Researcher: The surface this binder covers is a patch of helices and adjoining loops on an SCP2 domain-containing protein. The binder is an 86-residue minibinder.

The target sequence is: MSAFTDTDEVYEYIGKIFEVAVAEPAFIEATKDTGLIVLLKQTNPDATILVDFPGQRVLFGEAAAGERSSVLLRMSSDNSNRFWQGRLNFTLAMAQGKVKLEGKRTLALKLLPLTAPLFDTYKKILQAADRDDLIVG

The starting design is: NQPFPQTADEMEDGLLALRRYLRRFQRENPGASRRIKRLVRRLIRRINRSIAAVRRQRGAGDLTDLRRGVQRNQEGILRLFELDED

How do the two meet?

Modeller: Every structure and binding outcome here is a computed prediction, not a measurement. The binder's N-terminal loop lies against the target's Gly86, Arg87 and Leu92, and its first helix covers the target's Leu92, Ala95 and Gln96. Its third helix runs across the target from Asn89 and Thr91, past Met94 and Leu109, to a polar stretch formed by Lys104, Arg105 and Thr106.

Researcher: Take each binder mutation against the best design so far. True or false: aspartate 84 to tyrosine is predicted to cost some binding.

Modeller: False; predicted binding is retained. Asp84, on the third helix, forms a salt bridge with the target's Arg105, while tyrosine finds no lasting partner. The binder's Glu85 takes up that bridge, which may compensate, although binder Pro5, Phe81 and Glu85 each give up some packing. The starting design stays.

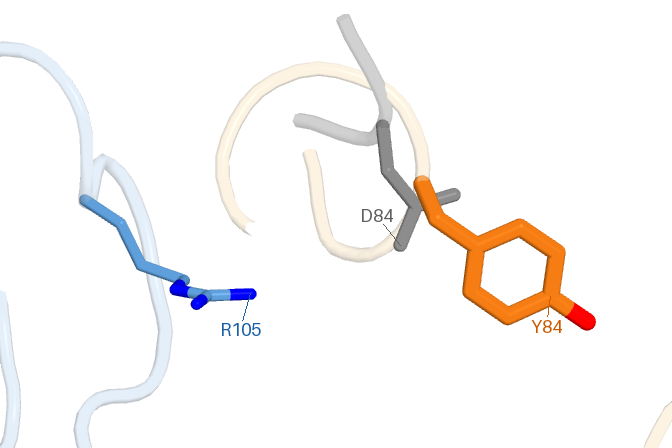
Aspartate 84 to tyrosine, with the old side chain in gray, the new one in orange and the target's Arg105 in blue. Dashes in these pictures mark polar contacts in a single prediction; the description keeps to bonds found in a majority of the models.

Researcher: Is the isoleucine 77 to phenylalanine variant predicted to bind better, worse or the same?

Modeller: Far better, in the prediction. Ile77, on the third helix, rests against the target's Thr91. Phenylalanine keeps that contact and reaches target Ala95 too, while the binder's Phe81 gains packing against target Arg105. The larger ring probably fills space over these small side chains that isoleucine leaves open. Phe77 is carried forward.

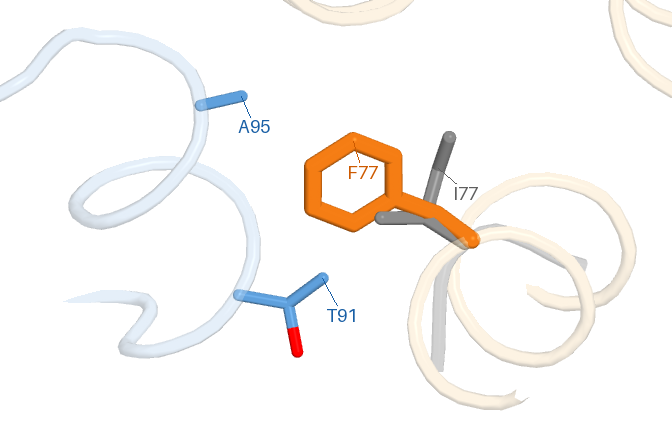
Isoleucine 77 to phenylalanine, with the target's Thr91 and Ala95.

Researcher: Does arginine 24 to lysine improve the modelled fit at the interface?

Modeller: No, predicted binding is essentially unchanged. Arg24, on the first helix, only grazes the target's Ala95, and lysine keeps the positive charge without any consistent contact. There seems little to lose here, and Arg24 stays.

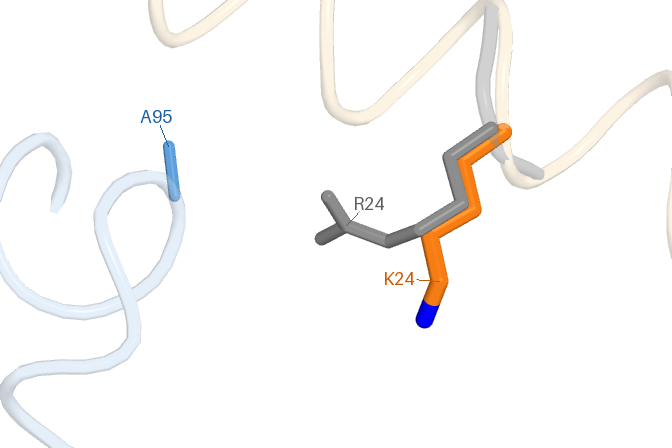
Arginine 24 to lysine, with the target's Ala95.

Researcher: Does the glutamate 85 to tryptophan variant lose or gain predicted affinity?

Modeller: Neither is predicted. Glu85, at the end of the third helix, lies against the target's Lys104 and hydrogen bonds to the side chain and backbone of its Thr106. Tryptophan gives this up and merely brushes target Arg105. Those bonds may be worth little overall because water competes for them. Glu85 is kept.

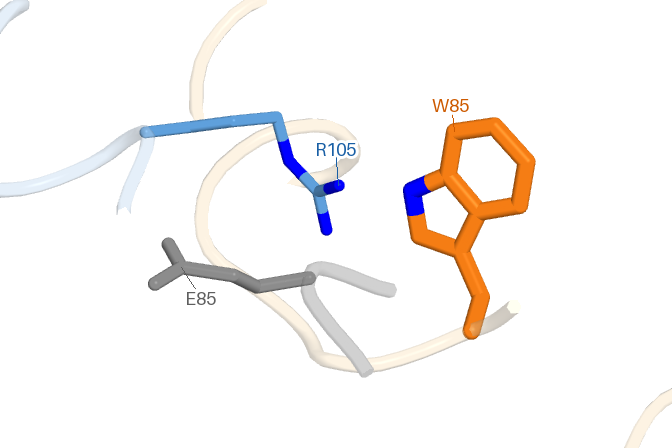
Glutamate 85 to tryptophan near the target's Arg105, with the old binder laid onto the new pose.

Researcher: True or false: glutamine 57 to asparagine would lower the computed binding.

Modeller: False; computed binding holds. This position is on the second helix, and neither the longer amide nor the shorter one stays in contact with the target. Gln57 remains.

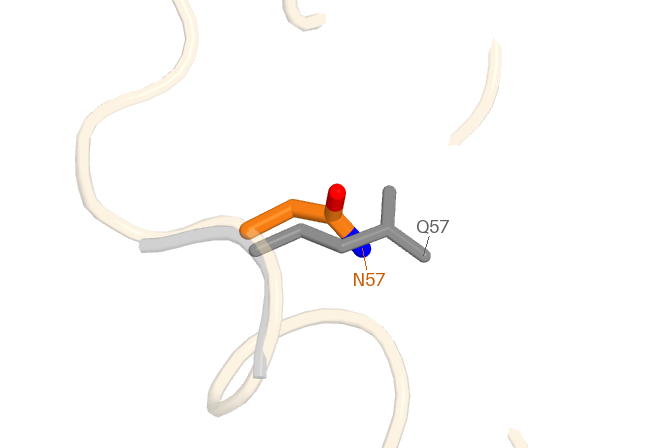
Glutamine 57 to asparagine, with no target residue close enough to be drawn.

Researcher: How does glutamine 74 to leucine compare: better, worse or the same?

Modeller: About the same in predicted binding. Gln74, on the third helix, hydrogen bonds to the target's Asn89 and sits against its Thr91 and Leu92. Leucine cannot make the bond but preserves the packing, which suggests that a nonpolar side chain of similar size can serve. Gln74 stays.

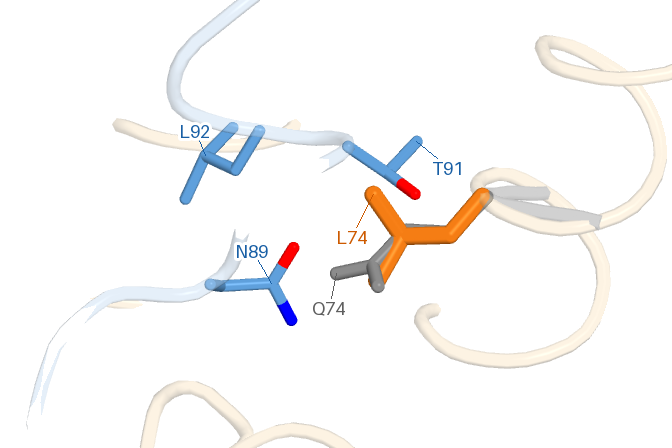
Glutamine 74 to leucine, with the target's Asn89, Thr91 and Leu92.

Researcher: Does asparagine 1 to isoleucine make the modelled surfaces more complementary?

Modeller: No, expected binding is much the same. Polar or nonpolar, the binder's first residue only skims the target's Ala116. The neighbouring binder Gln2 gains a hydrogen bond to the backbone of target Phe90, with no evident benefit. Asn1 is kept.

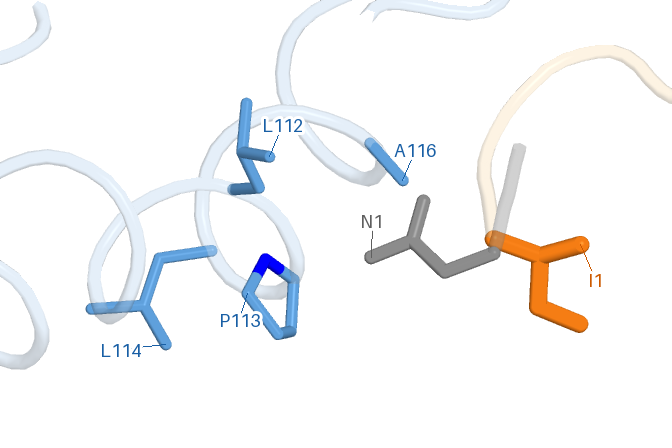
Asparagine 1 to isoleucine, with the target's Leu112, Pro113, Leu114 and Ala116.

Researcher: Is affinity expected to rise or fall with phenylalanine 81 to serine?

Modeller: It is expected to fall sharply. Phe81, on the third helix, presses against the target's Met94 and Arg105, and its backbone hydrogen bonds to that arginine. Small, polar serine makes only glancing contact with target Arg105 and Leu109. The binder's Phe77 picks up Met94, but apparently cannot replace the missing ring's broad nonpolar face. Phe81 stays.

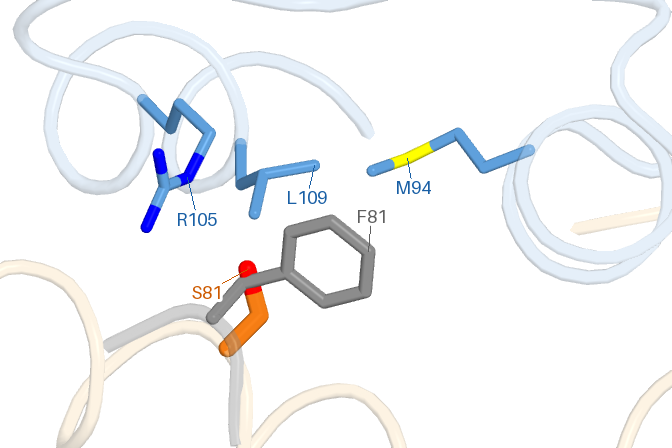
Phenylalanine 81 to serine, with the target's Met94, Arg105 and Leu109.

Researcher: True or false: threonine 64 to serine costs the binder some predicted binding.

Modeller: False; predicted binding is preserved. Neither residue, early in the third helix, engages the target steadily. The binder's Gln2 comes to rest against target Phe90, without shifting the outcome. Thr64 remains.

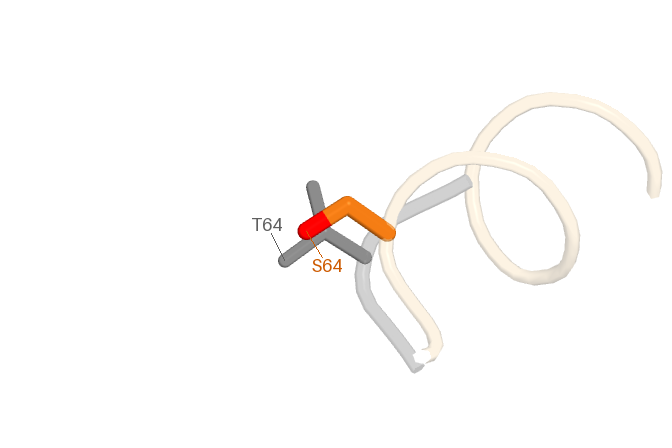
Threonine 64 to serine, with no target residue near enough to show.

Researcher: Is aspartate 84 to alanine better, worse or level with the best design so far?

Modeller: Better, for predicted binding. In this design Asp84 hydrogen bonds through its backbone to the target's Arg105, which alanine hardly reaches. The binder's Glu85 gains a salt bridge to that arginine and its Ala17 meets target Ala95, while its Phe81 loses a backbone hydrogen bond to Arg105. The same salt bridge appears with tyrosine at position 84, in the starting design, without any gain, so it is not a sufficient explanation. Alanine's preference for helices may contribute. Ala84 is carried forward with Phe77.

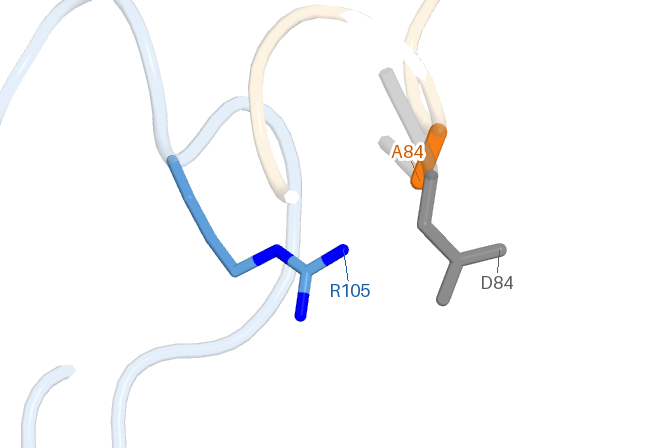
Aspartate 84 to alanine, with the target's Arg105.

Researcher: Does proline 3 to alanine improve the modelled fit?

Modeller: No, predicted binding becomes far worse. Pro3, in the N-terminal loop, makes a backbone hydrogen bond to the target's Asn89, whereas alanine lies against target Phe119. The binder's Pro5 leaves target Leu92, and its Ala17 and Leu18 leave target Ala95, though its Glu82 gains contact with target Thr106. Proline's rigid ring probably holds the loop in a shape that suits this surface. Pro3 stays.

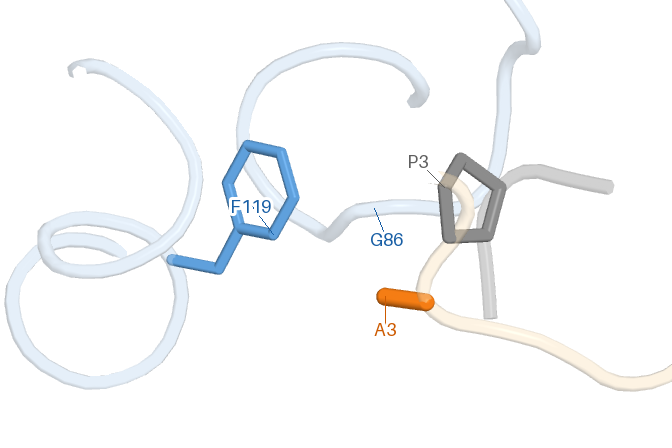
Proline 3 to alanine, with the target's Gly86 and Phe119.

Researcher: Does the phenylalanine 77 to methionine variant lose or gain computed affinity?

Modeller: It loses a great deal of computed affinity. The ring spans the target's Thr91 and Ala95, but methionine holds no stable contact. The binder's Gln74 also loses its packing against target Thr91 and Leu92, and its Ala17 parts from Ala95. Being hydrophobic seems insufficient here, as a flexible chain may not seat the helix the way a flat ring does. Phe77 stays.

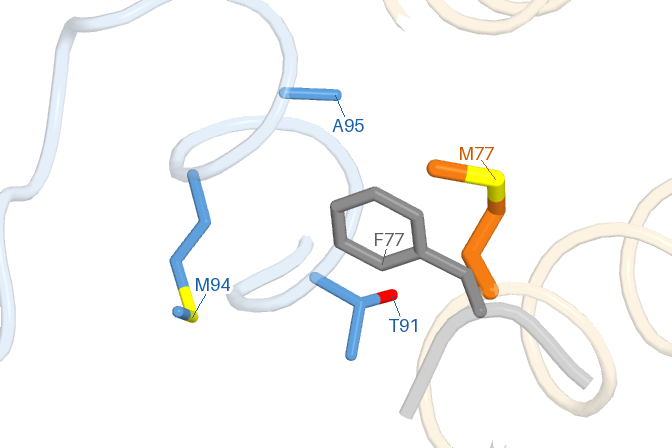
Phenylalanine 77 to methionine, with the target's Thr91, Met94 and Ala95.

Researcher: True or false: phenylalanine 4 to glutamine is expected to weaken binding.

Modeller: False; it gains predicted binding. Either residue at this loop position just brushes the target's Asn89. The differences lie next door, where binder Gln2 settles against target Phe90 and binder Pro3 against target Arg87 and Leu88. The benefit therefore looks indirect, perhaps because a polar, flexible side chain lets the loop lie closer. Gln4 is carried forward with Phe77 and Ala84.

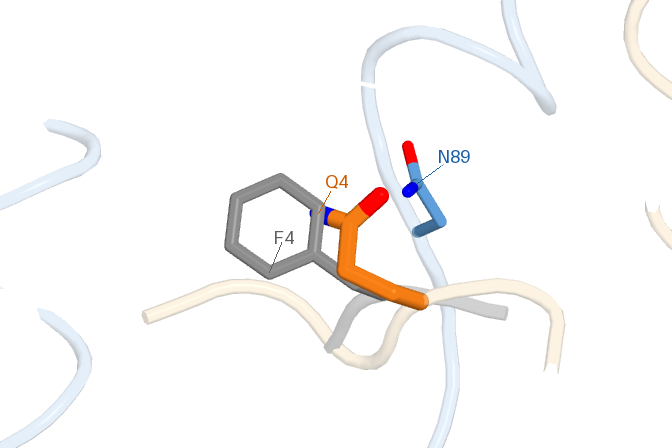
Phenylalanine 4 to glutamine, with the target's Asn89.

Researcher: Does leucine 18 to alanine come out better, worse or the same?

Modeller: Far worse in predicted binding. Leu18, on the first helix, nestles against the target's Leu92 and Ala95. With alanine, the binder cannot be placed reliably on the target, so there are no new contacts to interpret. A plausible inference is that a methyl group leaves a gap in this hydrophobic contact. Leu18 is kept.

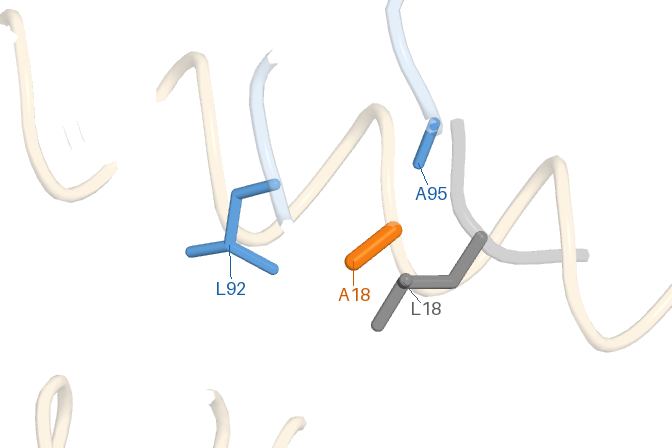
Leucine 18 to alanine, with the target's Leu92 and Ala95.

Researcher: With Gln4 now in the binder, does phenylalanine 77 to methionine improve modelled complementarity?

Modeller: No, predicted binding again worsens greatly. Where the ring covers the target's Thr91 and Ala95, methionine scarcely reaches Thr91, and the binder's Phe81 loses its packing against target Arg105. The altered loop does not appear to lessen the need for the ring, and Phe77 stays.

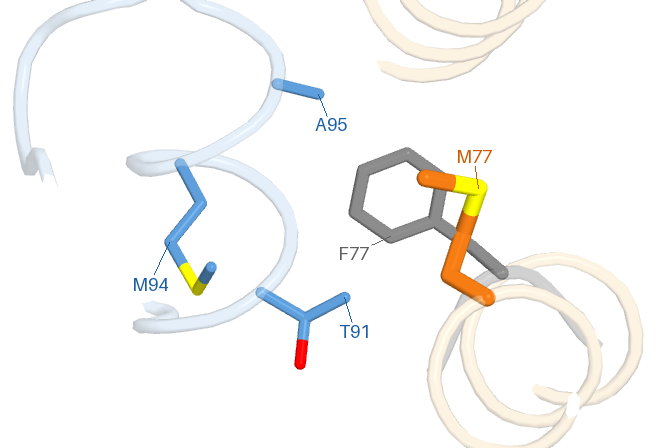
Phenylalanine 77 to methionine, shown beside the target's Thr91, Met94 and Ala95.

Researcher: Does glycine 14 to alanine raise or lower the expected affinity?

Modeller: Neither, by the prediction. On the first helix, the added methyl group turns a faint contact with the target's Leu92 into real packing. However, binder Gln2, Ala17 and Glu85 lose packing against target Phe90, Ala95 and Arg105, respectively, so the effects may cancel. Gly14 remains.

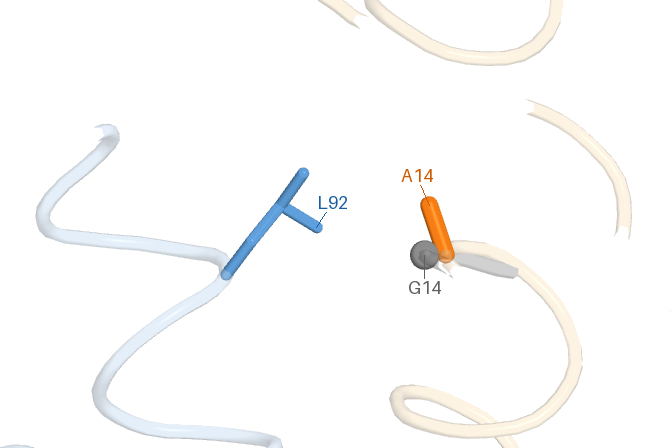
Glycine 14 to alanine, with the target's Leu92.

Researcher: True or false: glutamate 82 to aspartate would cost some modelled binding.

Modeller: False; modelled binding is retained. Both acids sit on the third helix at the fringe of the target's Thr106, so shortening the side chain seems to remove little. Glu82 stays.

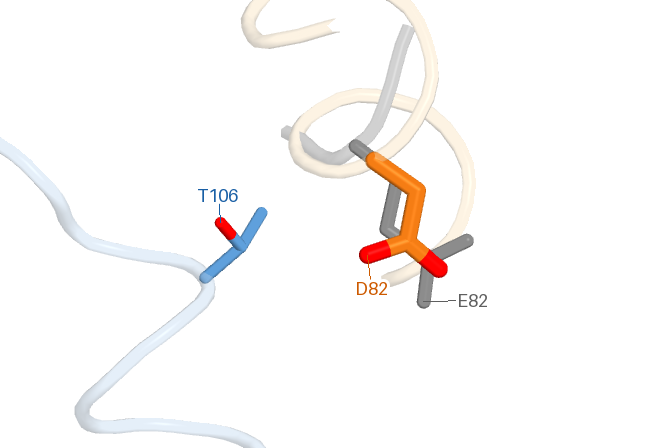
Glutamate 82 to aspartate, with the target's Thr106.

Researcher: In the present design, is asparagine 1 to isoleucine better, worse or the same?

Modeller: The same, as far as predicted binding goes. Both residues make only light contact with the target's Ala116 and Phe119. The binder's Phe81 gains a backbone hydrogen bond to target Thr106, while its Gln2 loses packing against target Phe90. Asn1 is kept.

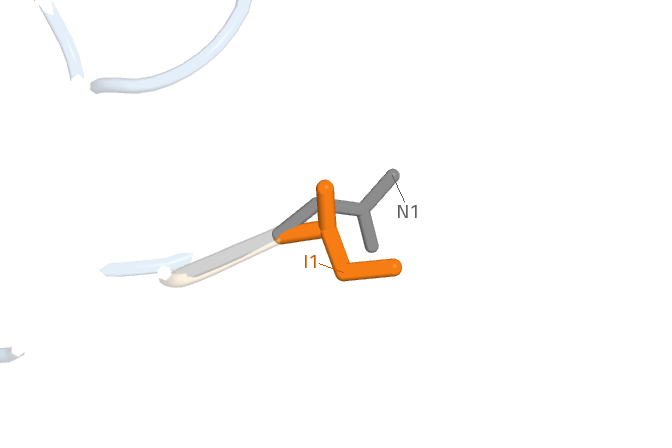
Asparagine 1 to isoleucine, with no target residue close enough to be drawn.

Researcher: Does proline 3 to isoleucine give a better modelled fit to the target?

Modeller: No, predicted binding drops steeply. Pro3 now lies along the target's Gly86, Arg87, Leu88 and Asn89, with a backbone hydrogen bond to Asn89. Isoleucine retains only Gly86. The binder's Gln2 also loses its packing against target Asn89 and Phe90 and its hydrogen bond to the Phe90 backbone. Since both small and bulky nonpolar replacements fare badly, proline's constraint on the backbone is probably what counts. Pro3 stays.

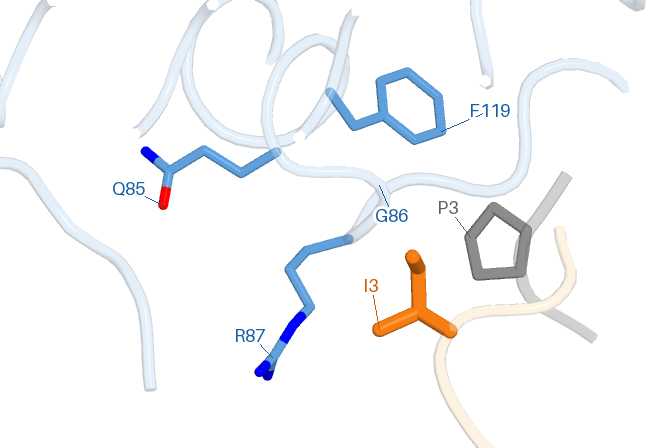
Proline 3 to isoleucine near the target's Gln85, Gly86, Arg87 and Phe119, with the old binder laid onto the new pose.

Researcher: Which design ranks best overall?

Modeller: The one combining phenylalanine 4 to glutamine, isoleucine 77 to phenylalanine and aspartate 84 to alanine. It is predicted to bind far better than the start, and its interface is modelled with confidence.

Its sequence is: NQPQPQTADEMEDGLLALRRYLRRFQRENPGASRRIKRLVRRLIRRINRSIAAVRRQRGAGDLTDLRRGVQRNQEGFLRLFELAED

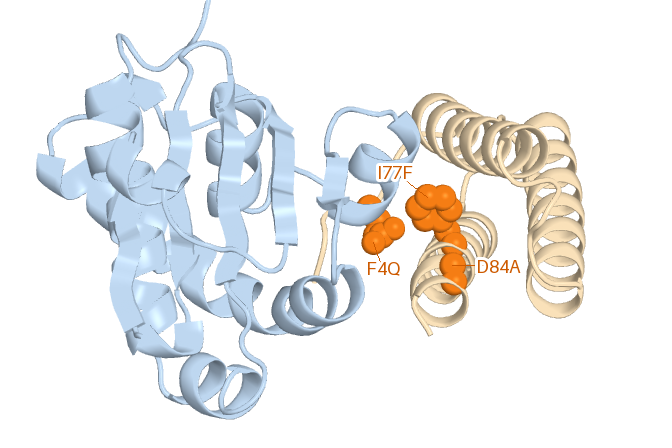
The whole final complex, with the target in pale blue, the binder in pale orange and the side chains that differ from the start as orange spheres.

Researcher: What does this target want from a binder?

Modeller: The predictions favor well-shaped nonpolar cover over the target's Thr91, Leu92, Met94 and Ala95. On the binder, that means aromatic rings at positions 77 and 81 and leucine's bulk at 18. Binder Pro5, Ala17, Tyr21 and Leu78 also sit at the interface, though no variant tests them. Along the target loop from Gly86 to Asn89, the predictions favor proline at binder position 3, with glutamine rather than phenylalanine beside it.

Near the target's Arg105, they favor alanine over aspartate at binder position 84. Individual polar contacts seem more negotiable, since binder Gln74 and Glu85 can each surrender their hydrogen bonds at little predicted cost, and conservative mutations at or beyond the rim make little difference. The mutations to avoid, on these predictions, are those that shrink the binder's Leu18 or Phe81, trade its Phe77 ring for an aliphatic chain, or replace its Pro3.